The site on holo-[acyl-carrier-protein] synthase posed a problem of mixed chemistry. Its strands exposed hydrophobic side chains among polar ones, while its helices placed phenylalanines beside arginines and a glutamate. A binder had to cover the nonpolar surface while accommodating the charges around it.

Target sequence: MILGIGQDVCDATRIRSTINRFGARFTHRIYTQNERNKCEARRNKVDCYARRFAAKEACSKALGVGFRKGVFFKDIEVVNISTGKPTLKLSGGALLRLQSLCPSGLNPSIELSITDDRRLAFAIVIVSGIEKSFS

The starting binder had three helices and 81 residues: DDDDDEDDDEEFLALERKEIDPETEAKALKKAIKQIKKHFKRNGHVNDVKQIKKILKRYARENKASKRYVRKALDALDDDQ

In silico complex, binder last:
Amino acid sequence: MILGIGQDVCDATRIRSTINRFGARFTHRIYTQNERNKCEARRNKVDCYARRFAAKEACSKALGVGFRKGVFFKDIEVVNISTGKPTLKLSGGALLRLQSLCPSGLNPSIELSITDDRRLAFAIVIVSGIEKSFS
Amino acid sequence: DDDDDEDDDEEFLALERKEIDPETEAKALKKAIKQIKKHFKRNGHVNDVKQIKKILKRYARENKASKRYVRKALDALDDDQ
């Protein structure tokens, strides 16, 4: 059962400008150390940051609260599995919101999709409740 | 005291909201519909159409999407029915 859907578009040129203006104040405020380590290892680190920014915003919208009331950017971490597929790991206020959305008897599940089109990163998050089978 | 980090979050979020043109919003909506269809193919239609319409209307309101884009999203879901 779908509990929420969020979408966001992030322009990498604006992420570049923000990093140029604010530096570590921006990157340390918005991204976890794991995310920074991943993006700083990339040839095009600005695109990596833009994809993650869009994913965090899409997730906050899917949760129905945005970045308000104890939901912070770092509470929504983009993590790549061994295949390189991006996923989300929620903590803090974001995790609490996810749990509050999910009906009892269901497990919360998050699907993340990120696609690029030149300088734009498109992120879509689907929050759903999944039956507790074979646990 | 208010957390200074929360003020920075609002400032950084506002930088992203100012420059989404209608063509980019249409592309984003098309991509979102594709992912919704993919989700239904994997998991079936556990939500009724009214619940999906409510979710899409909230999405459109939060992204300041026009009624035209909401109508296109609903039409694309019905095309799969």
């Amino acid at each position: 059962m779908i509990l929420g859907i969020g979408q966001d578009v992030c322009d990498a040129t604006r992420i570049r400008s923000t990093i140029n203006r604010f530096g570590a104040r921006f990157t340390h405020r918005i991204y976890t150390q794991n995310e920074r380590n991943k993006c700083e290892a990339r040839r095009n680190k600005v695109d990596c940051y833009a994809r993650r920014f869009a994913a965090k915003e899409a997730c906050s919208k899917a949760l129905g609260v945005g970045f308000r009331k104890g939901v912070f950017f770092k509470d929504i971490e983009v993590v790549n599995i061994s295949t390189g597929k991006p996923t989300l790991k929620l903590s803090g206020g974001a995790l609490l919101r996810l749990q509050s959305l999910c009906p009892s008897g269901l497990n919360p599940s998050i699907e993340l999709s990120i696609t690029d089109d030149r300088r734009l990163a498109f992120a879509i998050v689907i929050v759903s409740g999944i039956e507790k089978s074979f646990s | 005291d208010d957390d200074d980090d929360e003020d920075d979050d609002e400032e950084f979020l506002a930088l992203e909201r100012k420059e989404i043109d209608p063509e980019t919003e249409a592309k984003a909506l098309k991509k979102a519909i594709k992912q919704i269809k993919k989700h239904f193919k994997r998991n079936g239609h556990v939500n009724d159409v009214k619940q999906i319409k409510k979710i899409l209307k909230r999405y459109a309101r939060e992204n300041k999407a026009s009624k035209r884009y909401v109508r296109k999203a609903l039409d694309a879901l019905d095309d799969d029915q």

All structures and changes in binding described here were computed, and none was measured. Each candidate carried replacements in the binder and was compared with the parent sequence, the best design up to that point.

## Candidate 1

A28I enlarged a helix 2 alanine that lay against target Q7 and F122. The calculation strongly disfavored it. No reliable bound arrangement emerged, perhaps because a bulky, β-branched side chain fitted poorly so close to the sheet.

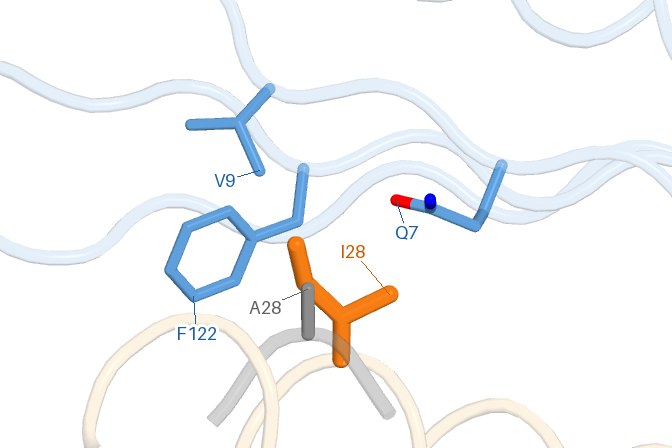
A28I beside target Q7, V9 and F122, with the old side chain gray, the new one orange and target residues blue. These views use one predicted model apiece and draw its polar contacts as dashes; the text follows the consensus of the predictions, so the two can differ.

## Candidate 2

F12A, Q35E and R58N were made together. Binder F12 had nestled among target T18, F22, F26, R29 and I30, Q35 had touched target S113 and I124, and R58 had no persistent partner. Predicted affinity decreased sharply, and the binder could not be placed with confidence. Losing the ring was a plausible cause, although it was not tested alone.

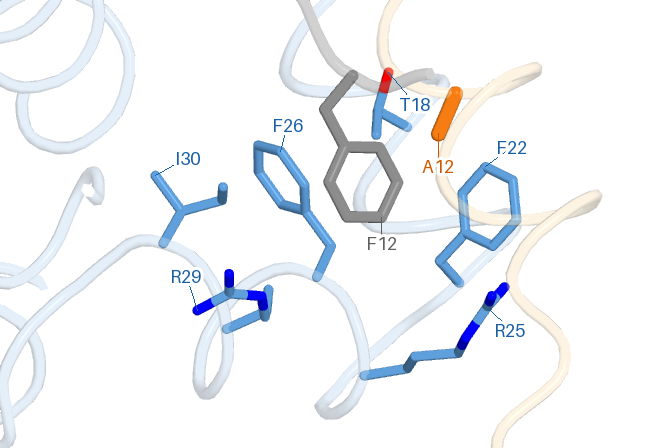
F12A, laid onto the earlier design's pose, near target T18, F22, F26, R29 and I30.

## Candidate 3

This candidate combined D9T, E11K and K31P. On the target, the aspartate had paired with R29 and touched F73, the glutamate had grazed F22, and the lysine had contacted T115 and F122. The modelled interface deteriorated severely, leaving no dependable pose. Proline may have disrupted helix 2, and the other replacements made the binder less acidic near target arginines.

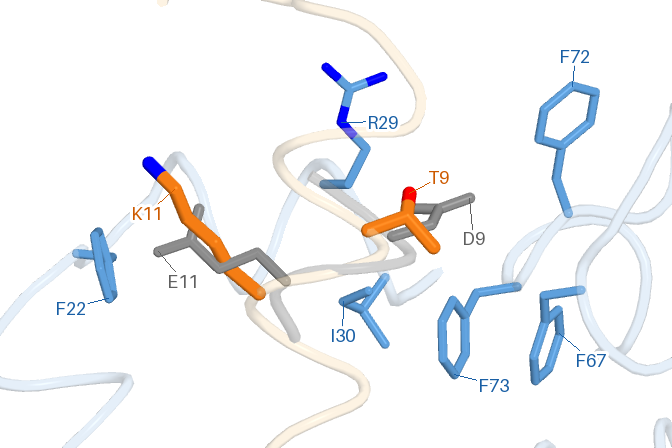
D9T and E11K near target F22, R29 and F73.

## Candidate 4

I55F replaced a helix 3 isoleucine resting on target I2, G4 and I5. The modelled interaction got stronger, and this became the parent sequence. The ring lay against target I5 and Q7, probably covering the glycine-rich strand well with its flat face. Nearby, binder D48 gained a hydrogen bond to the backbone of target I2.

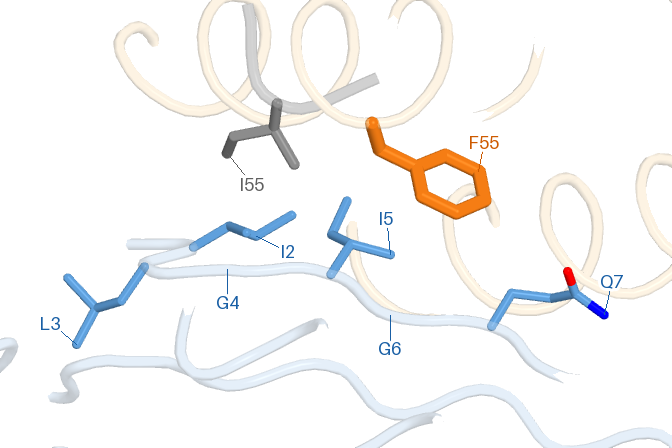
I55F over the target strand from I2 to Q7.

## Candidate 5

Next came E16M, K31F and N43Y. Binder E16 had touched target C10 and F53 while sitting near the like charges of target D8 and E57. K31 had hydrogen-bonded to target T115 and leaned on F122, and N43 had skimmed target E111.

Predicted affinity increased, and all three were carried forward. M16 settled among target R14, I15, T18, F26 and F53, while F31 spread across target S113, I114, T115, F122 and I124. Y43 remained marginal. Relief of repulsion and broader nonpolar burial probably helped, but their shares could not be separated.

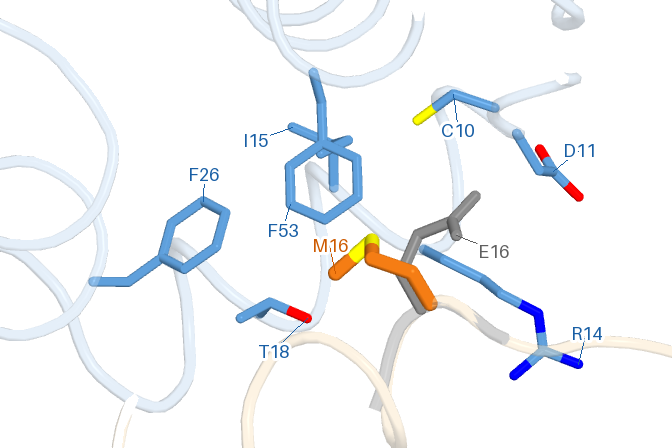
E16M among target R14, I15, T18, F26 and F53.

## Candidate 6

D4K reversed a charge in the binder's N-terminal tail, which had no lasting target contact at that position. Predicted affinity was essentially unchanged, and the parent sequence stayed. The lysine likewise found no partner.

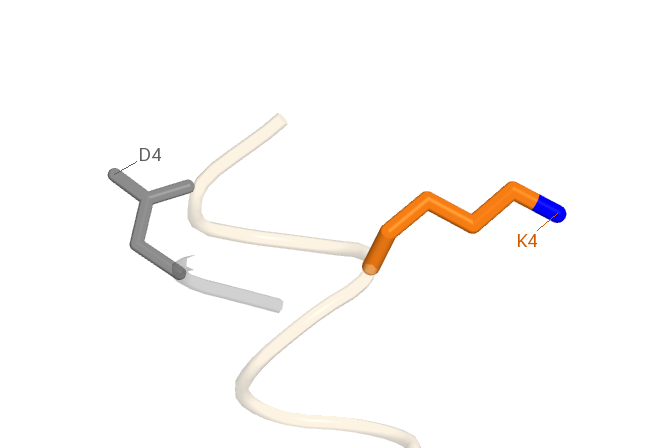
D4K, with the old binder laid onto the new pose and no target residue close enough to draw.

## Candidate 7

F12Y added a hydroxyl to the ring held by target T18, F22, R25, F26, R29 and I30. The calculation showed no clear preference, so phenylalanine remained. Tyrosine kept these contacts except R25, suggesting that either ring could fill the site.

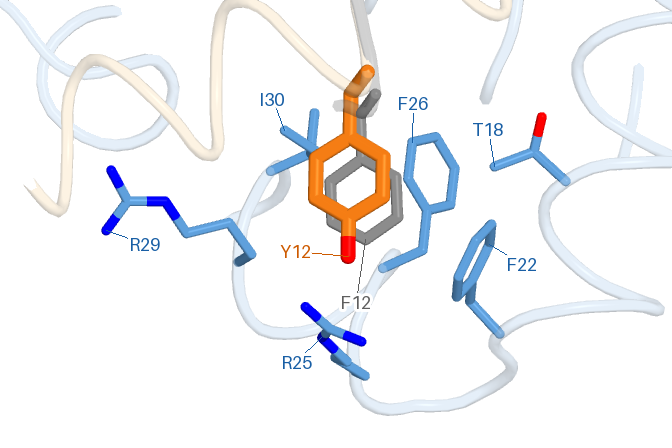
F12Y among target T18, F22, R25, F26, R29 and I30.

## Candidate 8

D8E and E11R altered two acids paired with target R25, while H39Y replaced a histidine that touched target I2 and I126 and hydrogen-bonded to E111. The modelled interface held level, and the set was not adopted. Binder E8 kept its salt bridge, R11 faced the like charge of target R25, and Y39 hydrogen-bonded to target S128 instead. Gains and losses may have cancelled.

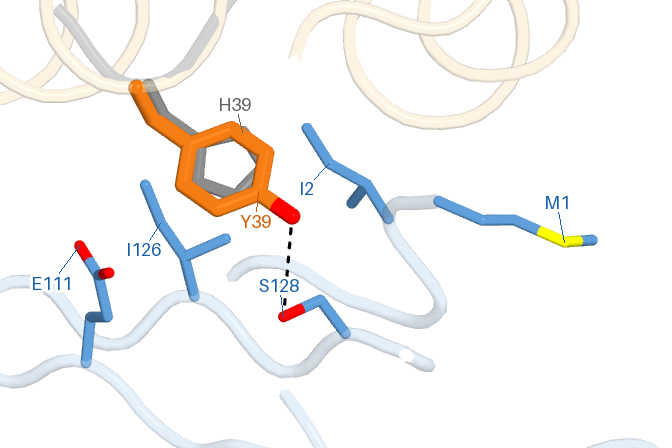
H39Y near target I2, E111, I126 and S128.

## Candidate 9

D3N, in the uncontacted tail, accompanied F12Q and F31M, which removed the rings lying on the target's helices and sheet, respectively. The modelled interaction got weaker. Binder Q12 hydrogen-bonded to target R29 but lost R25 and I30, and M31 reached only target T115 and F122. Reduced packing at either position could have been responsible.

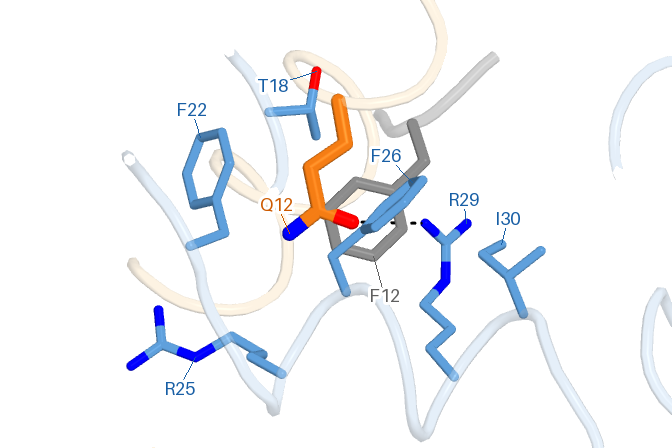
F12Q beside target T18, F22, F26 and R29.

## Candidate 10

H45S, N47S and E62D shortened peripheral side chains. The first had rested on target M1, the second had brushed it, and the third had grazed target K61. Predicted affinity hardly moved, and the parent sequence stood. Only a faint touch between binder S47 and target M1 survived, implying that these contacts contributed little.

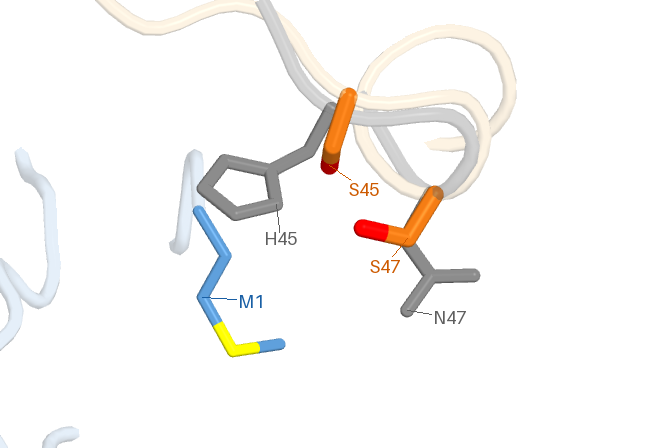
H45S and N47S near target M1.

## Candidate 11

D8E alone lengthened the acid paired with target R25. It was neither favored nor disfavored by the calculation and was not retained. Glutamate bridged both R25 and R29 of the target, but exposed ion pairs may yield little once the cost of displacing water is paid.

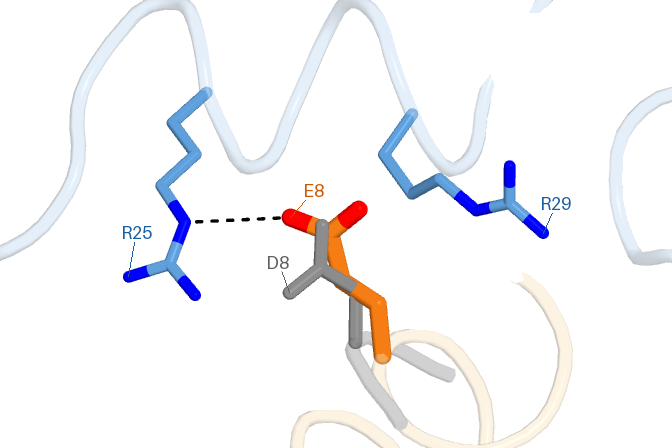
D8E with target R25 and R29.

## Candidate 12

K27Q neutralized a lysine that formed a salt bridge with target D117 and lay on F122. The modelled interaction stayed about as strong, and lysine was kept. Glutamine hydrogen-bonded to target D117 and still touched F122, so the charge appeared dispensable.

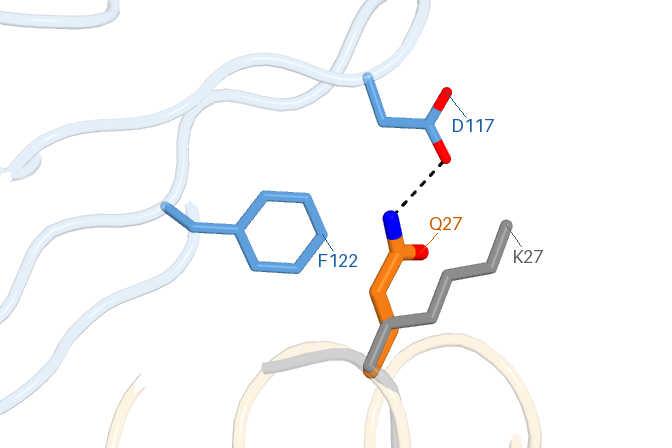
K27Q beside target D117 and F122.

## Candidate 13

L13F, D48E and N63D were introduced together. The leucine had touched target E57 and F73, the aspartate had contacted target M1 and bonded to the I2 backbone, and the asparagine had skimmed target Q7. The calculation disfavored the combination. Binder F13 met target F53 and F73, but E48 and D63 had no stable partners. Loss of the backbone hydrogen bond, which depends on precise reach, was one possible cause.

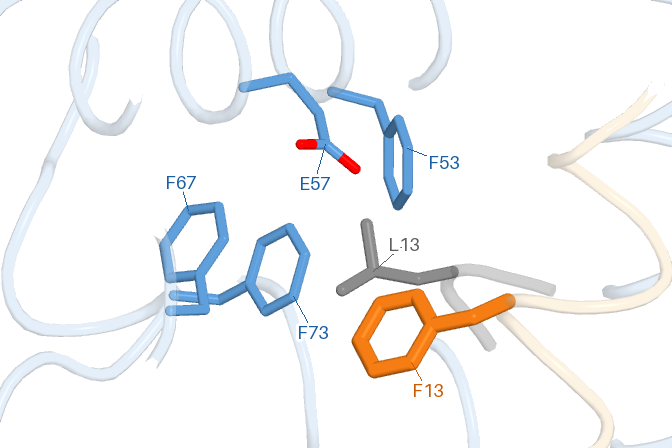
L13F near target F53, E57 and F73.

## Candidate 14

K18R exchanged a loop lysine that paired with target D11 and touched R14. No appreciable change in affinity was predicted, so the parent sequence remained. Arginine preserved both contacts, apparently serving the same purpose.

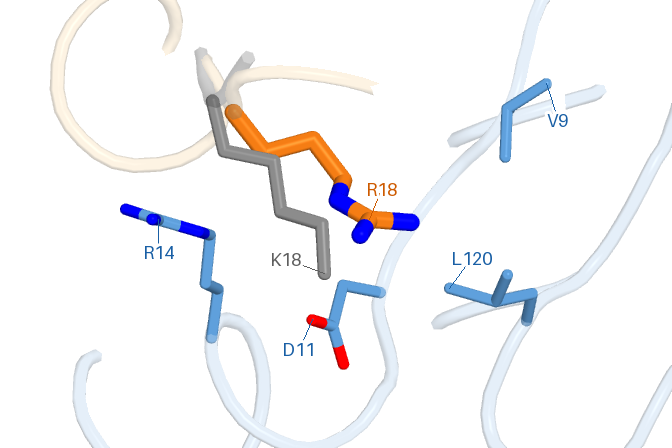
K18R beside target D11 and R14.

## Candidate 15

D8E returned with A28N and F40L. The aspartate had paired with target R25, the alanine now only brushed target Q7, V9 and F122, and the phenylalanine had no persistent contact. The modelled interface improved, making this the parent sequence.

Binder N28 hydrogen-bonded to target Q7 and packed against V9 and F122. E8 again bridged the two target arginines, and L40 grazed target I2. Since D8E alone had been neutral, N28 was a likely contributor, though it was never isolated. Unlike isoleucine, asparagine offered a polar group to the neighboring glutamine.

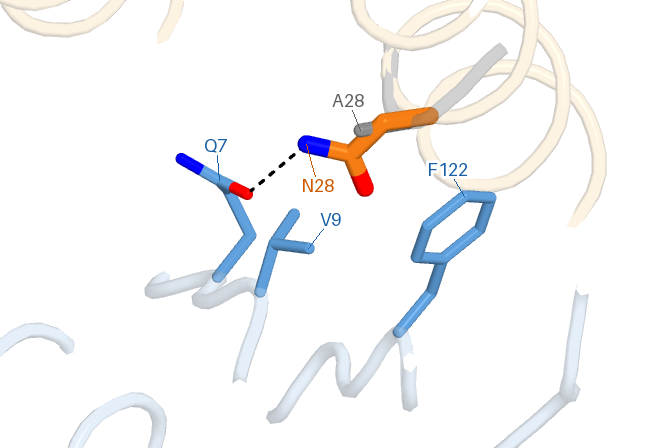
A28N with target Q7, V9 and F122.

## Candidate 16

L13Y, R17K and K18N were combined. The leucine had touched target F53, E57 and F73, the arginine had grazed target R14, and the lysine had paired with target D11 near the like charge of R119. Predicted affinity stayed about level, and nothing was carried forward. Binder Y13 lost target F53, while K17 and N18 made backbone-mediated hydrogen bonds with target R14 and V9, respectively, perhaps offsetting the lost salt bridge.

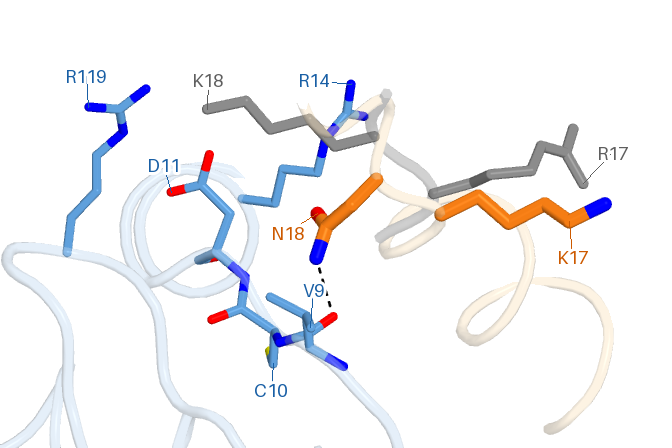
K18N and R17K near target V9, D11, R14 and R119.

## Candidate 17

K18R, again replacing the partner of target D11, joined F31I at the ring on the sheet and Y59S at a tyrosine lying on target Q7. The modelled interaction got weaker. Binder I31 retained only target T115 and F122, S59 scarcely reached Q7, and R18 left D11 for the like-charged target R14. Binder N28 also lost its hydrogen bond. Thinner coverage of the sheet offered a likely explanation.

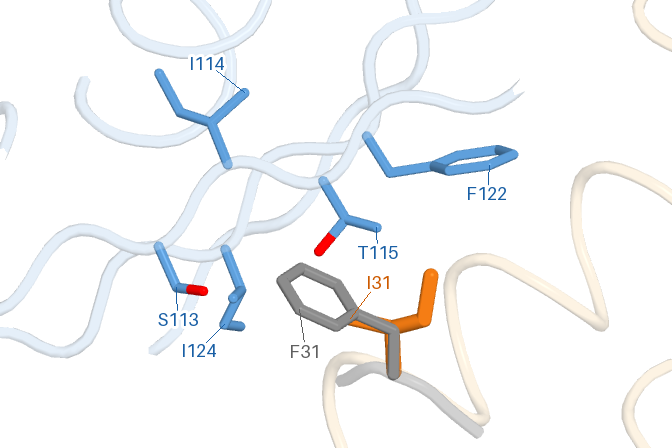
F31I over target S113, I114, T115, F122 and I124.

## Candidate 18

D9I removed an acid contacting target R29 and F73, F12L removed the ring among the target helices, and F55M removed the ring on target I5 and Q7. Predicted affinity decreased steeply. Binder I9 lost the salt bridge, L12 kept only target F22, and M55 lay on target G4 and I5. Helix 1 seemed to have lost much of its anchoring, although no single replacement could be blamed.

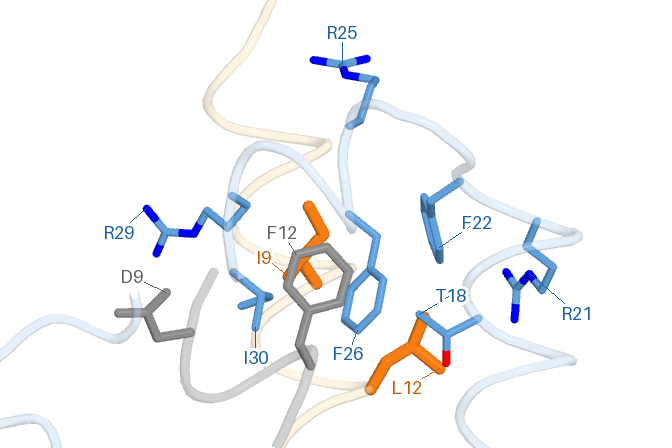
F12L and D9I near target F22, R25, F26 and R29.

## What the predictions favored

Candidate 15 was the best overall, carrying D8E, E16M, A28N, K31F, F40L, N43Y and I55F. Its interface was modelled with confidence, and its predicted affinity was far above that of the starting binder.

Final sequence: DDDDDEDEDEEFLALMRKEIDPETEAKNLKFAIKQIKKHLKRYGHVNDVKQIKKFLKRYARENKASKRYVRKALDALDDDQ

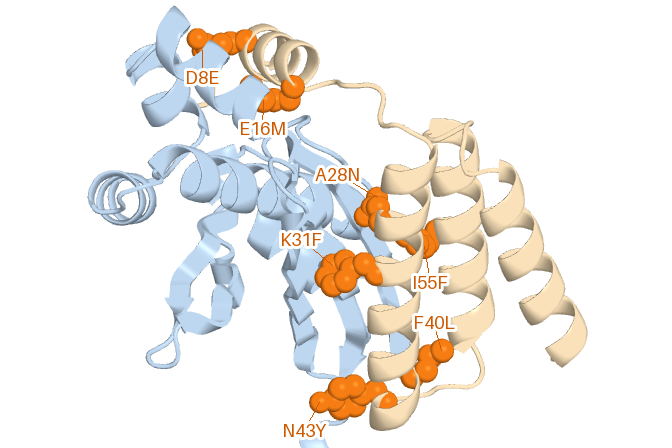
The final complex, with the target pale blue, the binder pale orange and side chains that differ from the start as orange spheres.

The predictions favored aromatic side chains at three binder positions: phenylalanine or tyrosine at 12 against the target's helices, phenylalanine at 31 across the sheet near target F122 and I124, and phenylalanine at 55 over target I5 and Q7. They also favored designs with methionine at 16, where an acid had faced target acids, and asparagine at 28, beside target Q7. Of these gains, only I55F was isolated.

Polar contacts worth preserving appeared to include binder D9 with target R29 and binder D48 with the target I2 backbone, whereas positions 4, 8, 18 and 27 tolerated the single replacements tried. The calculation disfavored isoleucine at 28 and combinations that put proline in helix 2 or exchanged the anchoring rings for nonaromatic side chains.